Client: The target is the restriction endonuclease from Microvirga guangxiensis, possibly one domain of it. Every structure and binding effect discussed here is inferred by computation, not observed in an experiment.
Target sequence: MIVHSPTQRDRGAIVQVKHRSSGKLGRVSEREVIDVLRARERYPIKNPFMVLVTTGSVEPSGHAIARVHEITVVDYSTLGRVGDVIRSELYEGMNA
Starting minibinder: MEPEPLRRERHTIRLGPDTTIDIESRISADGRTAEFLIYLRVGDRERLLLVIPLNVPLTPEEREDLREMLRVIRDNLPEPLRPAIDYIARRVLN

Predicted starting complex, target first:
């Protein structure tokens, strides 16, 4: 059964952590965002919430790729959404 | 396209008599990348909740950057999962 509700089962999350470039431009490239797409195929999570976490900025082309593929690019203020997804999956798993 | 793990470890955090958080770490052969798979296990059921792929830091600046990112992730996760982040920090920041 495919459901659009916040309780979509087996969602989980993939949180790719990327270092800011060592003091230079400090930007995450589009190639590094594409790595998140490749990660999606490596793990047995049917509908993962895809997240890229970085302390640096993301190049405009990286933001464009993320938007097209529904990858959330997180500054610190938006990580709460990851927490909500994981909390839902955790408590659903514990109560099943 | 399978994971290419050469060094695998598993760490378990017990939440209750029937419930654990299991962390599978996979570190690449060259030691430059790592991925941490965080499972919830209830009885005989296992569910992959969260995967954290990362680059192993090589410089003091990268270590501090990763420490900050892990702290922020930890602060935003449900309490039962926070020790898993602490484990990850021990594995990659030492």

Client: Trial 1 makes Val51→Pro/Pro53→Lys, both on strand 4 of the binder. How does the pair compare with the starting design?

Consultant: Predicted binding is reduced, so the starting design remains the incumbent. Val51 pairs backbone to backbone with the target's Ala13 and Val15; Pro51 loses both bonds and only touches Ile14, Tyr43 and Ile45. Neighboring Leu49 loses its pairing with Ala13 too. Lys53 keeps its backbone bond to Val17 but not the one to Gln16. A likely reason is that proline suits a paired strand poorly.

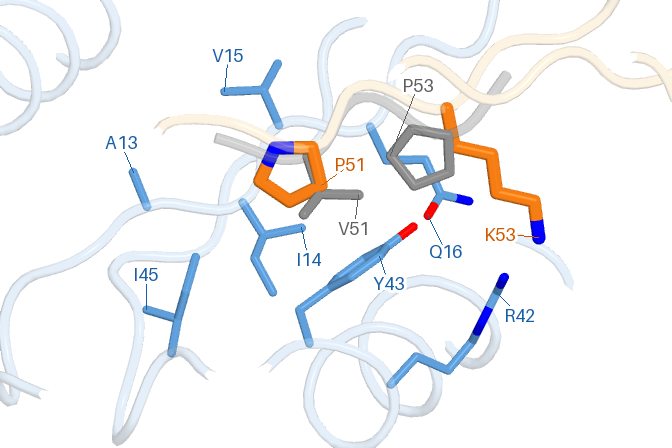
Val51→Pro and Pro53→Lys near target residues Ala13, Val15, Gln16 and Tyr43; old side chains gray, new ones orange, target blue. Here and below, any dashes link polar atoms that lie close in one sampled model; the description keeps to bonds found in a majority of the models.

Client: Trial 2 combines Ile52→Val on strand 4, Met69→Leu on helix 1 and Pro80→Ala on helix 2. Does the incumbent gain from them?

Consultant: The trio is computed to be unfavorable and is dropped. In the incumbent, Ile52 grazes the target's Val15 and Val17, Met69 lies across a patch from Val17 to His19 and Val53 to Thr55, and Pro80 rests on Leu90. The model settles on no reliable placement for the variant, so new contacts cannot be read and the fault cannot be assigned.

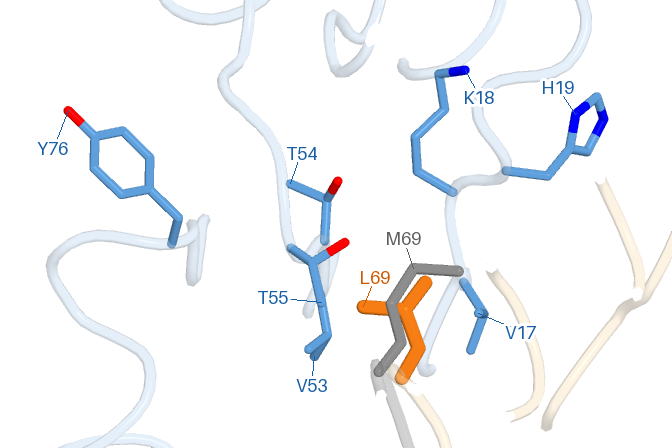
Met69→Leu beside target residues Val17, His19, Val53 and Thr55.

Client: Trial 3 makes Thr12→Arg on strand 1, along with Met69→Leu again. What happens now?

Consultant: The model rates this variant more likely to bind, and it becomes the incumbent, carrying Arg12 and Leu69. Leu69 keeps Met69's contacts with the target's Val17, His19, Val53, Thr54 and Thr55, giving up only Lys18. Position 12 has no lasting target contact before or after, so its role is unclear. Since Leu69 is present here, it is probably not what sinks trial 2.

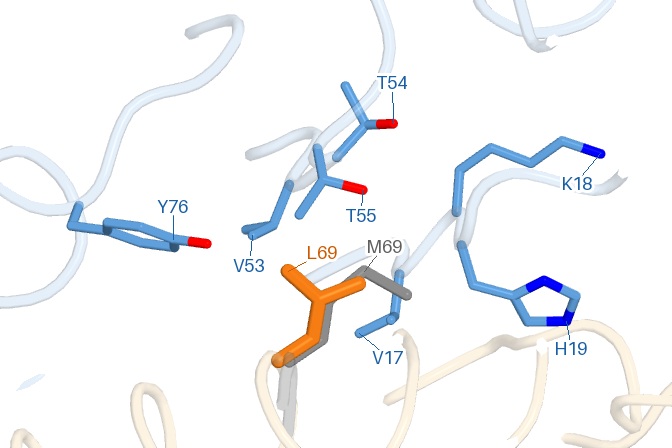
Met69→Leu among target residues Val17, Lys18, His19, Val53 and Thr55.

Client: In trial 4, Arg45→Glu reverses a charge and Leu48→Val trims a side chain, both on strand 4. Is that tolerated?

Consultant: No, predicted binding is greatly reduced, and the incumbent stands. Leu48 sits against the target's Pro44 and Ile45, while Arg45 has no steady partner in this incumbent. The variant yields no dependable pose, so the contacts cannot say which substitution matters more. Valine's smaller side chain may cover Pro44 and Ile45 less well.

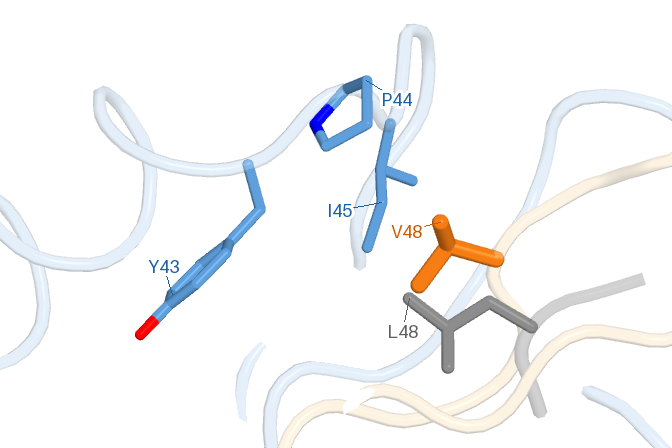
Leu48→Val facing target residues Tyr43, Pro44 and Ile45.

Client: Trial 5 tests Val42→Thr on strand 3, Pro53→Phe on strand 4 and Glu62→Arg on helix 1. Where does it land?

Consultant: Below the incumbent: the set is expected to hurt. Phe53 pairs through its backbone with the target's Val15 and Val17 but loses Pro53's backbone bond to Gln16 and its contact with Ile14. Arg62 trades Glu62's contacts with His19 and Ser21 for a hydrogen bond to Ser21. Thr42, like Val42, only skims Gly93 and Met94. Elsewhere, Asp65 loses its bond to the backbone of Arg20. These mixed changes don't single out a cause.

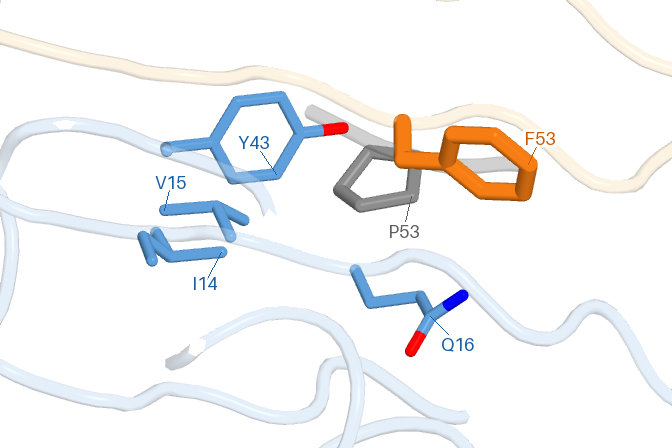
Pro53→Phe near target residues Ile14, Val15, Gln16 and Tyr43.

Client: Trial 6 swaps charge and grease in opposite directions: Leu49→Lys on strand 4 and Asp65→Leu on helix 1. What is the verdict?

Consultant: Strongly unfavorable, by the model; neither substitution is kept. Leu49 pairs through its backbone with the target's Ala13 and lies against Glu89. Asp65 hydrogen-bonds to Thr55 and to the backbone of Arg20. The variant has no trustworthy pose, but leucine's side chain cannot make hydrogen bonds, which may be part of the loss.

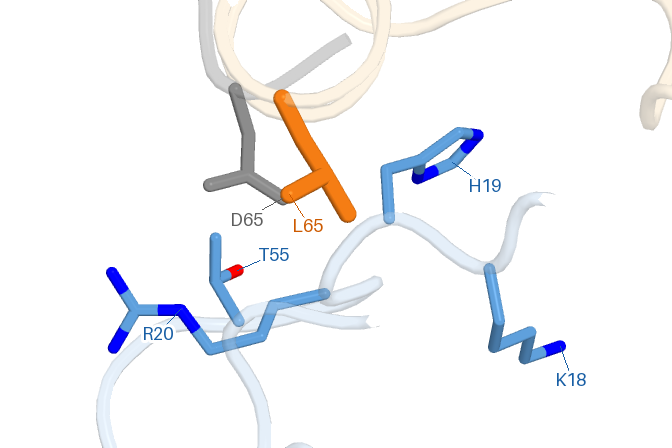
Asp65→Leu, laid onto the earlier design's pose, near target residues Lys18, His19, Arg20 and Thr55.

Client: Trial 7 brings Ile52→Val on strand 4 with Glu62→Pro and Leu69→Ser on helix 1. Better or worse?

Consultant: Worse, in predicted binding, and the incumbent holds. Ser69 merely brushes the target's Val17, Val53, Thr54 and Thr55, where Leu69 covers them and His19 as well. Pro62 keeps His19 but loses Ser21, and Val52 touches as lightly as Ile52. A new salt bridge from Asp65 to Arg20 does not rescue the design. Serine is probably too small and polar for this patch.

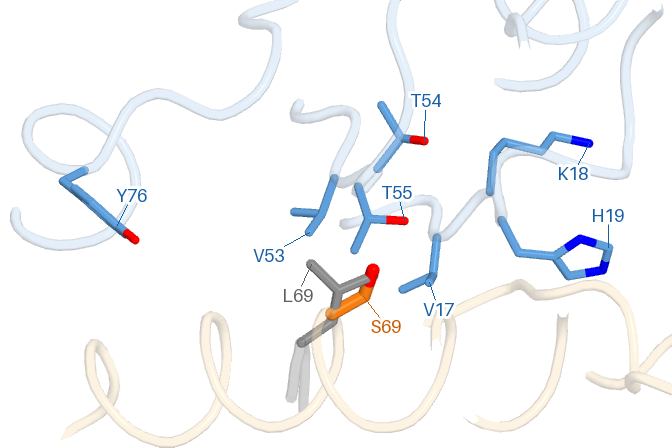
Leu69→Ser among target residues Val17, His19, Val53, Thr54 and Thr55.

Client: Trial 8 is Pro53→Arg/Asn55→Asp on strand 4 plus Asp65→Asn on helix 1. How does that fare?

Consultant: Predicted binding is improved, and all three substitutions enter the incumbent. Arg53 keeps the backbone bonds to the target's Gln16 and Val17, adds one to Val15, and its side chain reaches Gln16, Ala39 and Tyr43, despite the like charge of Arg42 nearby. Asp55 gains a salt bridge with Lys18 and keeps its backbone bond to His19. Asn65 holds the backbone of Arg20 but gives up Thr55. Opposite charges at Asp55 and Lys18 plausibly help, though the three are not separated.

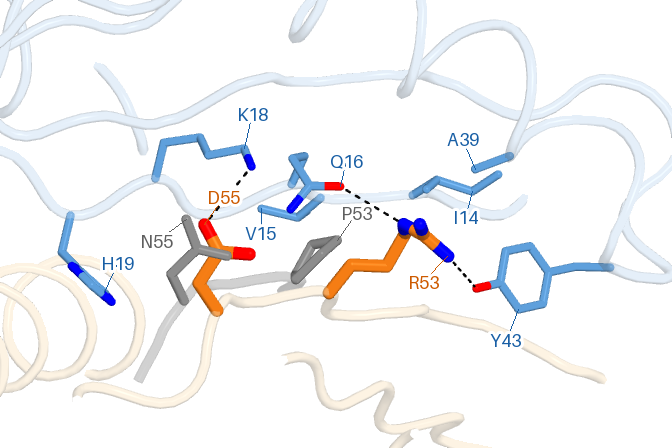
Pro53→Arg and Asn55→Asp near target residues Gln16, Lys18, His19, Ala39 and Tyr43.

Client: Trial 9 places Leu40→His on strand 3, Val51→Thr on strand 4 and Leu66→His on helix 1. Any advantage?

Consultant: None is predicted; the variant falls below the incumbent. His40 does gain contact with the target's Met94, which Leu40 lacks. Thr51 keeps the backbone pairing with Ala13 and Val15 but loses Ile14, and His66 still meets His19. Meanwhile Asp55 loses its backbone bond to His19, and Asn65 switches from the backbone of Arg20 to His19. Those losses may outweigh the gain.

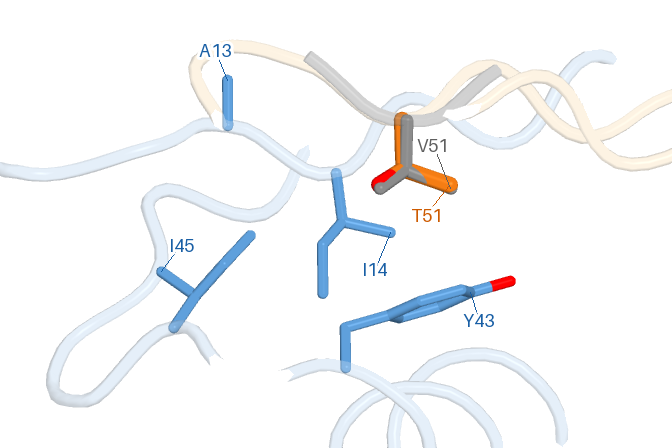
Val51→Thr near target residues Ala13, Ile14, Tyr43 and Ile45.

Client: Trial 10 introduces two positive charges, Glu35→Arg on strand 3 and Leu50→Lys on strand 4. Does the target accept them?

Consultant: It appears not: predicted binding drops sharply, and the incumbent is unchanged. Glu35 forms a salt bridge with the target's Arg42 and a hydrogen bond to Tyr43, while Leu50 rests on Ala13. No convincing pose emerges for the variant. Arginine at 35 would set like charge against Arg42, a probable contributor.

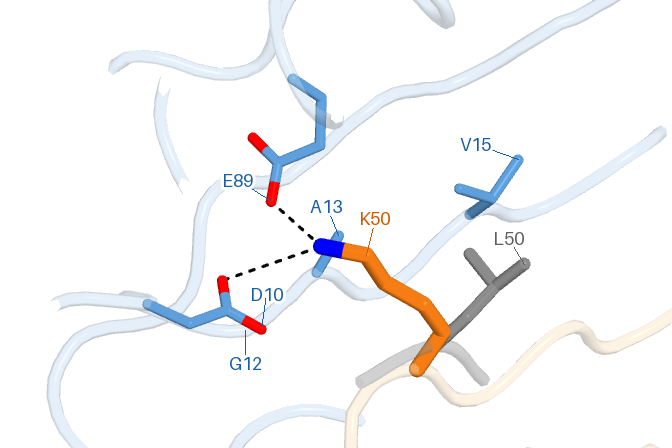
Leu50→Lys near target residues Asp10, Ala13, Val15 and Glu89.

Client: Trial 11 enlarges two side chains, Val51→Phe on strand 4 and Leu69→Trp on helix 1. Is there room?

Consultant: Probably not, since the pair is computed to be far less favorable than the incumbent. The whole pose shifts. Phe51 keeps its backbone bond to the target's Val15 but loses Ala13. Trp69 moves off Val17 and His19 toward Tyr76, and Glu35 loses Tyr43. Excess bulk is the likely reason, though the two positions are not tested apart.

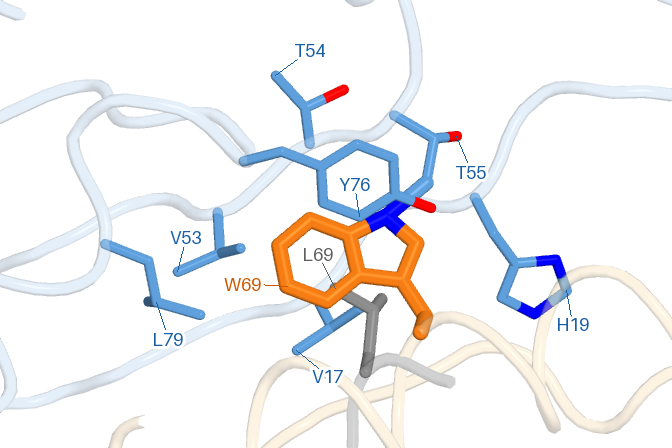
Leu69→Trp near target residues Val17, His19, Val53, Tyr76 and Leu79.

Client: Trial 12 is gentler at one site, Val51→Ile, and adds Ile73→Tyr on helix 1. What does the model say?

Consultant: It is much less likely to bind, by the model, so both are discarded. Yet Ile51 keeps every contact of Val51, with the target's Ala13, Val15, Ile14 and Tyr43, and adds Ile45. Tyr73 reaches Val15 and Val82, where Ile73 only grazes Val17. Leu69 does lose His19 and Thr54, but the contacts do not really explain so large a drop.

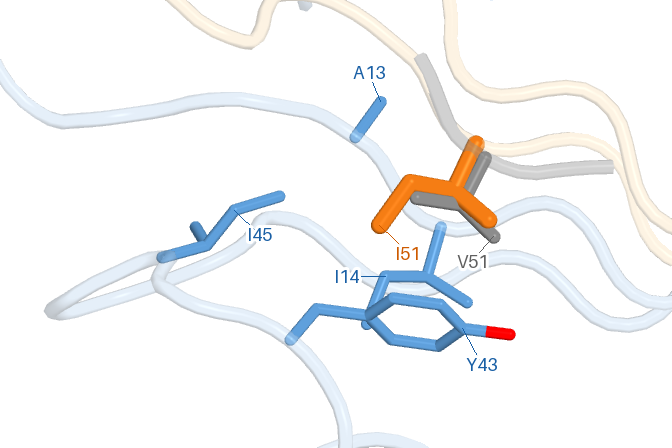
Val51→Ile near target residues Ala13, Ile14, Tyr43 and Ile45.

Client: Trial 13 makes Leu40→Tyr on strand 3 and Glu62→Asp on helix 1. Do they suit the incumbent?

Consultant: Yes, they are expected to help, and both are carried forward. Tyr40 lies against the target's Met94, where Leu40 has no steady contact. Asp62 touches His19, as Glu62 does, and also Ser21. Leu69 now reaches Tyr76. Tyrosine's larger aromatic side chain may explain the contact with Met94, but the trial does not divide the credit.

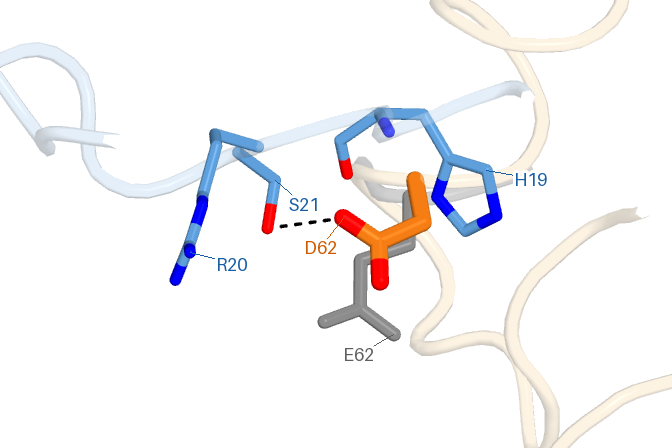
Glu62→Asp near target residues His19, Arg20 and Ser21.

Client: Trial 14 adds three aromatics: Glu35→Tyr on strand 3 and Leu49→Phe/Arg53→Trp on strand 4. Does the target welcome them?

Consultant: Predicted binding is heavily reduced, leaving the incumbent in place. Glu35 binds the target's Arg42 and Tyr43, Leu49 lies on Gly93 and Met94, and Arg53 hydrogen-bonds to Gln16 and Tyr43. The variant gives no pose worth reading. Tyr35 has no negative charge to pair with Arg42, which may be one cost among several.

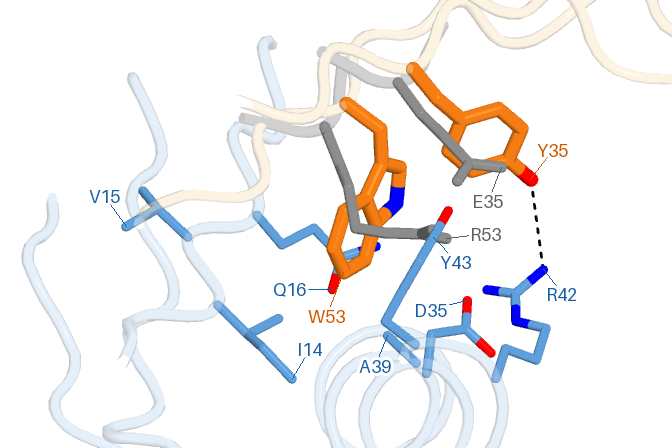
Glu35→Tyr and Arg53→Trp near target residues Gln16, Ala39, Arg42 and Tyr43.

Client: Trial 15 takes His11→Phe on strand 1 with Leu69→Arg and Val72→Ala on helix 1. Does the balance move?

Consultant: Hardly: predicted binding is about unchanged, and the incumbent is retained. Arg69 still covers the target's Val17, Thr55 and Tyr76, exchanges His19 for Val53, and hydrogen-bonds to the backbone of Thr54. Ala72 moves from Leu79 to Tyr76. Position 11 has no steady contact either way. Arginine's long side chain may make up for losing leucine here.

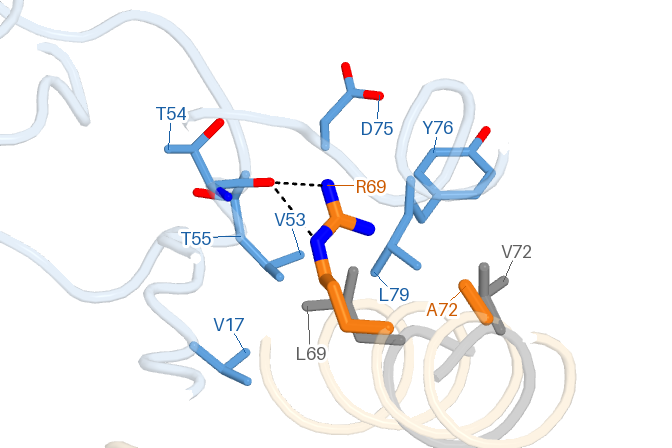
Leu69→Arg and Val72→Ala near target residues Val17, Thr54, Tyr76 and Leu79.

Client: Trial 16 returns position 40 to leucine, Tyr40→Leu on strand 3, and makes Arg47→Ile on strand 4. What follows?

Consultant: A large predicted loss, so neither is adopted. Leu40 leaves the target's Met94 and only skims His4. Ile47 sits on Pro6 and removes a like charge near Arg11, which might look like relief. However, Arg45 loses its bond to the backbone of Ala96, and Leu49 loses Gly93. Losing the aromatic contact with Met94 may contribute.

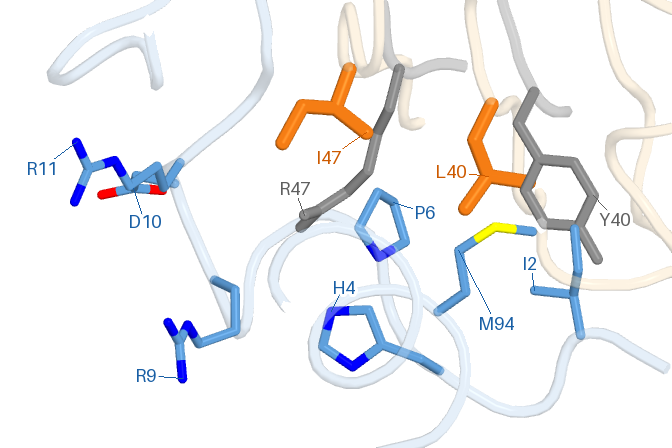
Tyr40→Leu and Arg47→Ile near target residues His4, Pro6, Arg11 and Met94.

Client: Trial 17 puts Leu37→Gln on strand 3 together with Arg45→Leu/Val51→Leu on strand 4. Is the incumbent beaten?

Consultant: No; the set is computed to be far less favorable. Gln37 still touches the target's Tyr43, and Leu51 keeps all of Val51's contacts. Leu45, however, only brushes Thr7, giving up Arg45's hydrogen bond to the backbone of Ala96, and Arg53 loses Tyr43. Leucine's inability to replace that side-chain bond is a plausible part of the loss.

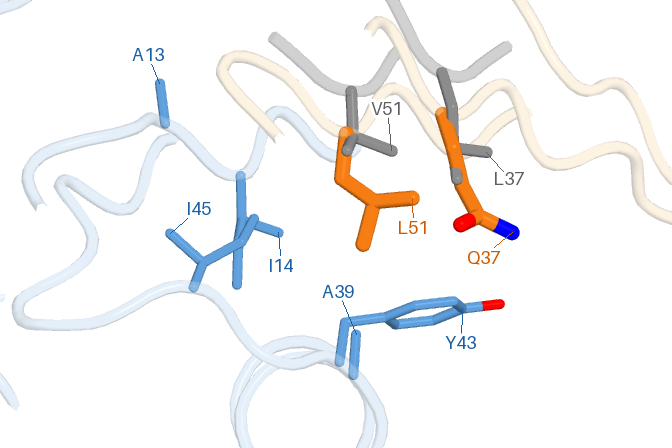
Leu37→Gln and Val51→Leu near target residues Ala13, Ile14, Tyr43 and Ile45.

Client: Trial 18 tries Tyr40→Leu on strand 3, Leu49→Phe on strand 4 and Asn65→Ser on helix 1. How does it rank?

Consultant: Lower than the incumbent, with predicted binding reduced. Leu40 barely meets the target's Met94. Phe49 keeps its backbone pairing with Ala13 but swaps Gly93 and Met94 for Leu90. Ser65 touches Ser21 and loses both Thr55 and the bond to the backbone of Arg20, perhaps because serine is shorter than asparagine. Arg45 also loses Ala96.

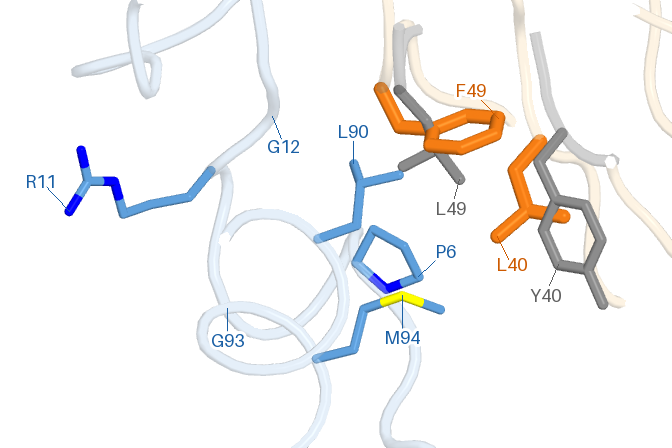
Tyr40→Leu and Leu49→Phe near target residues Leu90, Gly93 and Met94.

Client: Which design stands at the end, and what does this target want from a binder?

Consultant: The incumbent from trial 13 is the overall best, with predicted binding far better than the start. It carries Thr12→Arg, Leu40→Tyr, Pro53→Arg, Asn55→Asp, Glu62→Asp, Asp65→Asn and Met69→Leu.
Final design: MEPEPLRRERHRIRLGPDTTIDIESRISADGRTAEFLIYYRVGDRERLLLVIRLDVPLTPEDRENLRELLRVIRDNLPEPLRPAIDYIARRVLN

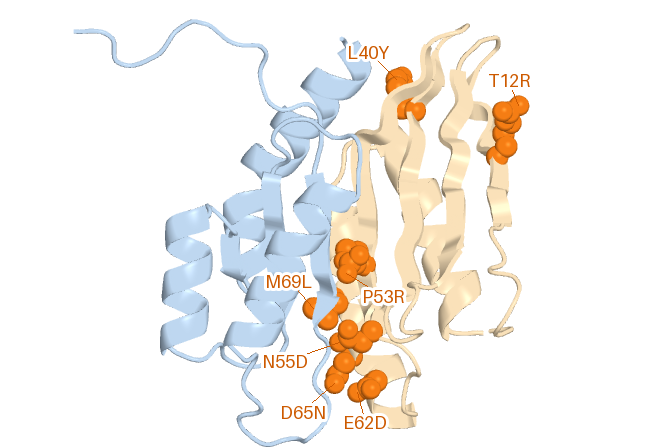
The whole final complex, target pale blue and binder pale orange, with side chains that differ from the start as orange spheres.

Client: And the lessons?

Consultant: The predictions favor a strand 4 that pairs with the target's segment from Ala13 to Val17. Valine at 51 is the safest choice: proline breaks the pairing, and threonine, phenylalanine, isoleucine and leucine all appear in losing sets, though never alone. Position 53 favors arginine, reaching Gln16 and Tyr43; lysine, phenylalanine and tryptophan fare poorly in company. Aspartate at 55 suits Lys18.

Around that strand, the predictions favor glutamate at 35 for Arg42 and Tyr43, arginine at 45 for the backbone of Ala96, and leucine at 48, 49 and 50 for the greasy surface. Tyrosine at 40 suits Met94. On helix 1, they favor aspartate at 62, asparagine at 65 for the backbone of Arg20, and leucine at 69, where arginine is about equal in its set but serine and tryptophan sit in losing ones.

What to avoid, by the same predictions, is positive charge facing Arg42 at position 35, lysine among the strand 4 leucines, and proline at 51. Most substitutions are tested together, so these single-position lessons remain tentative.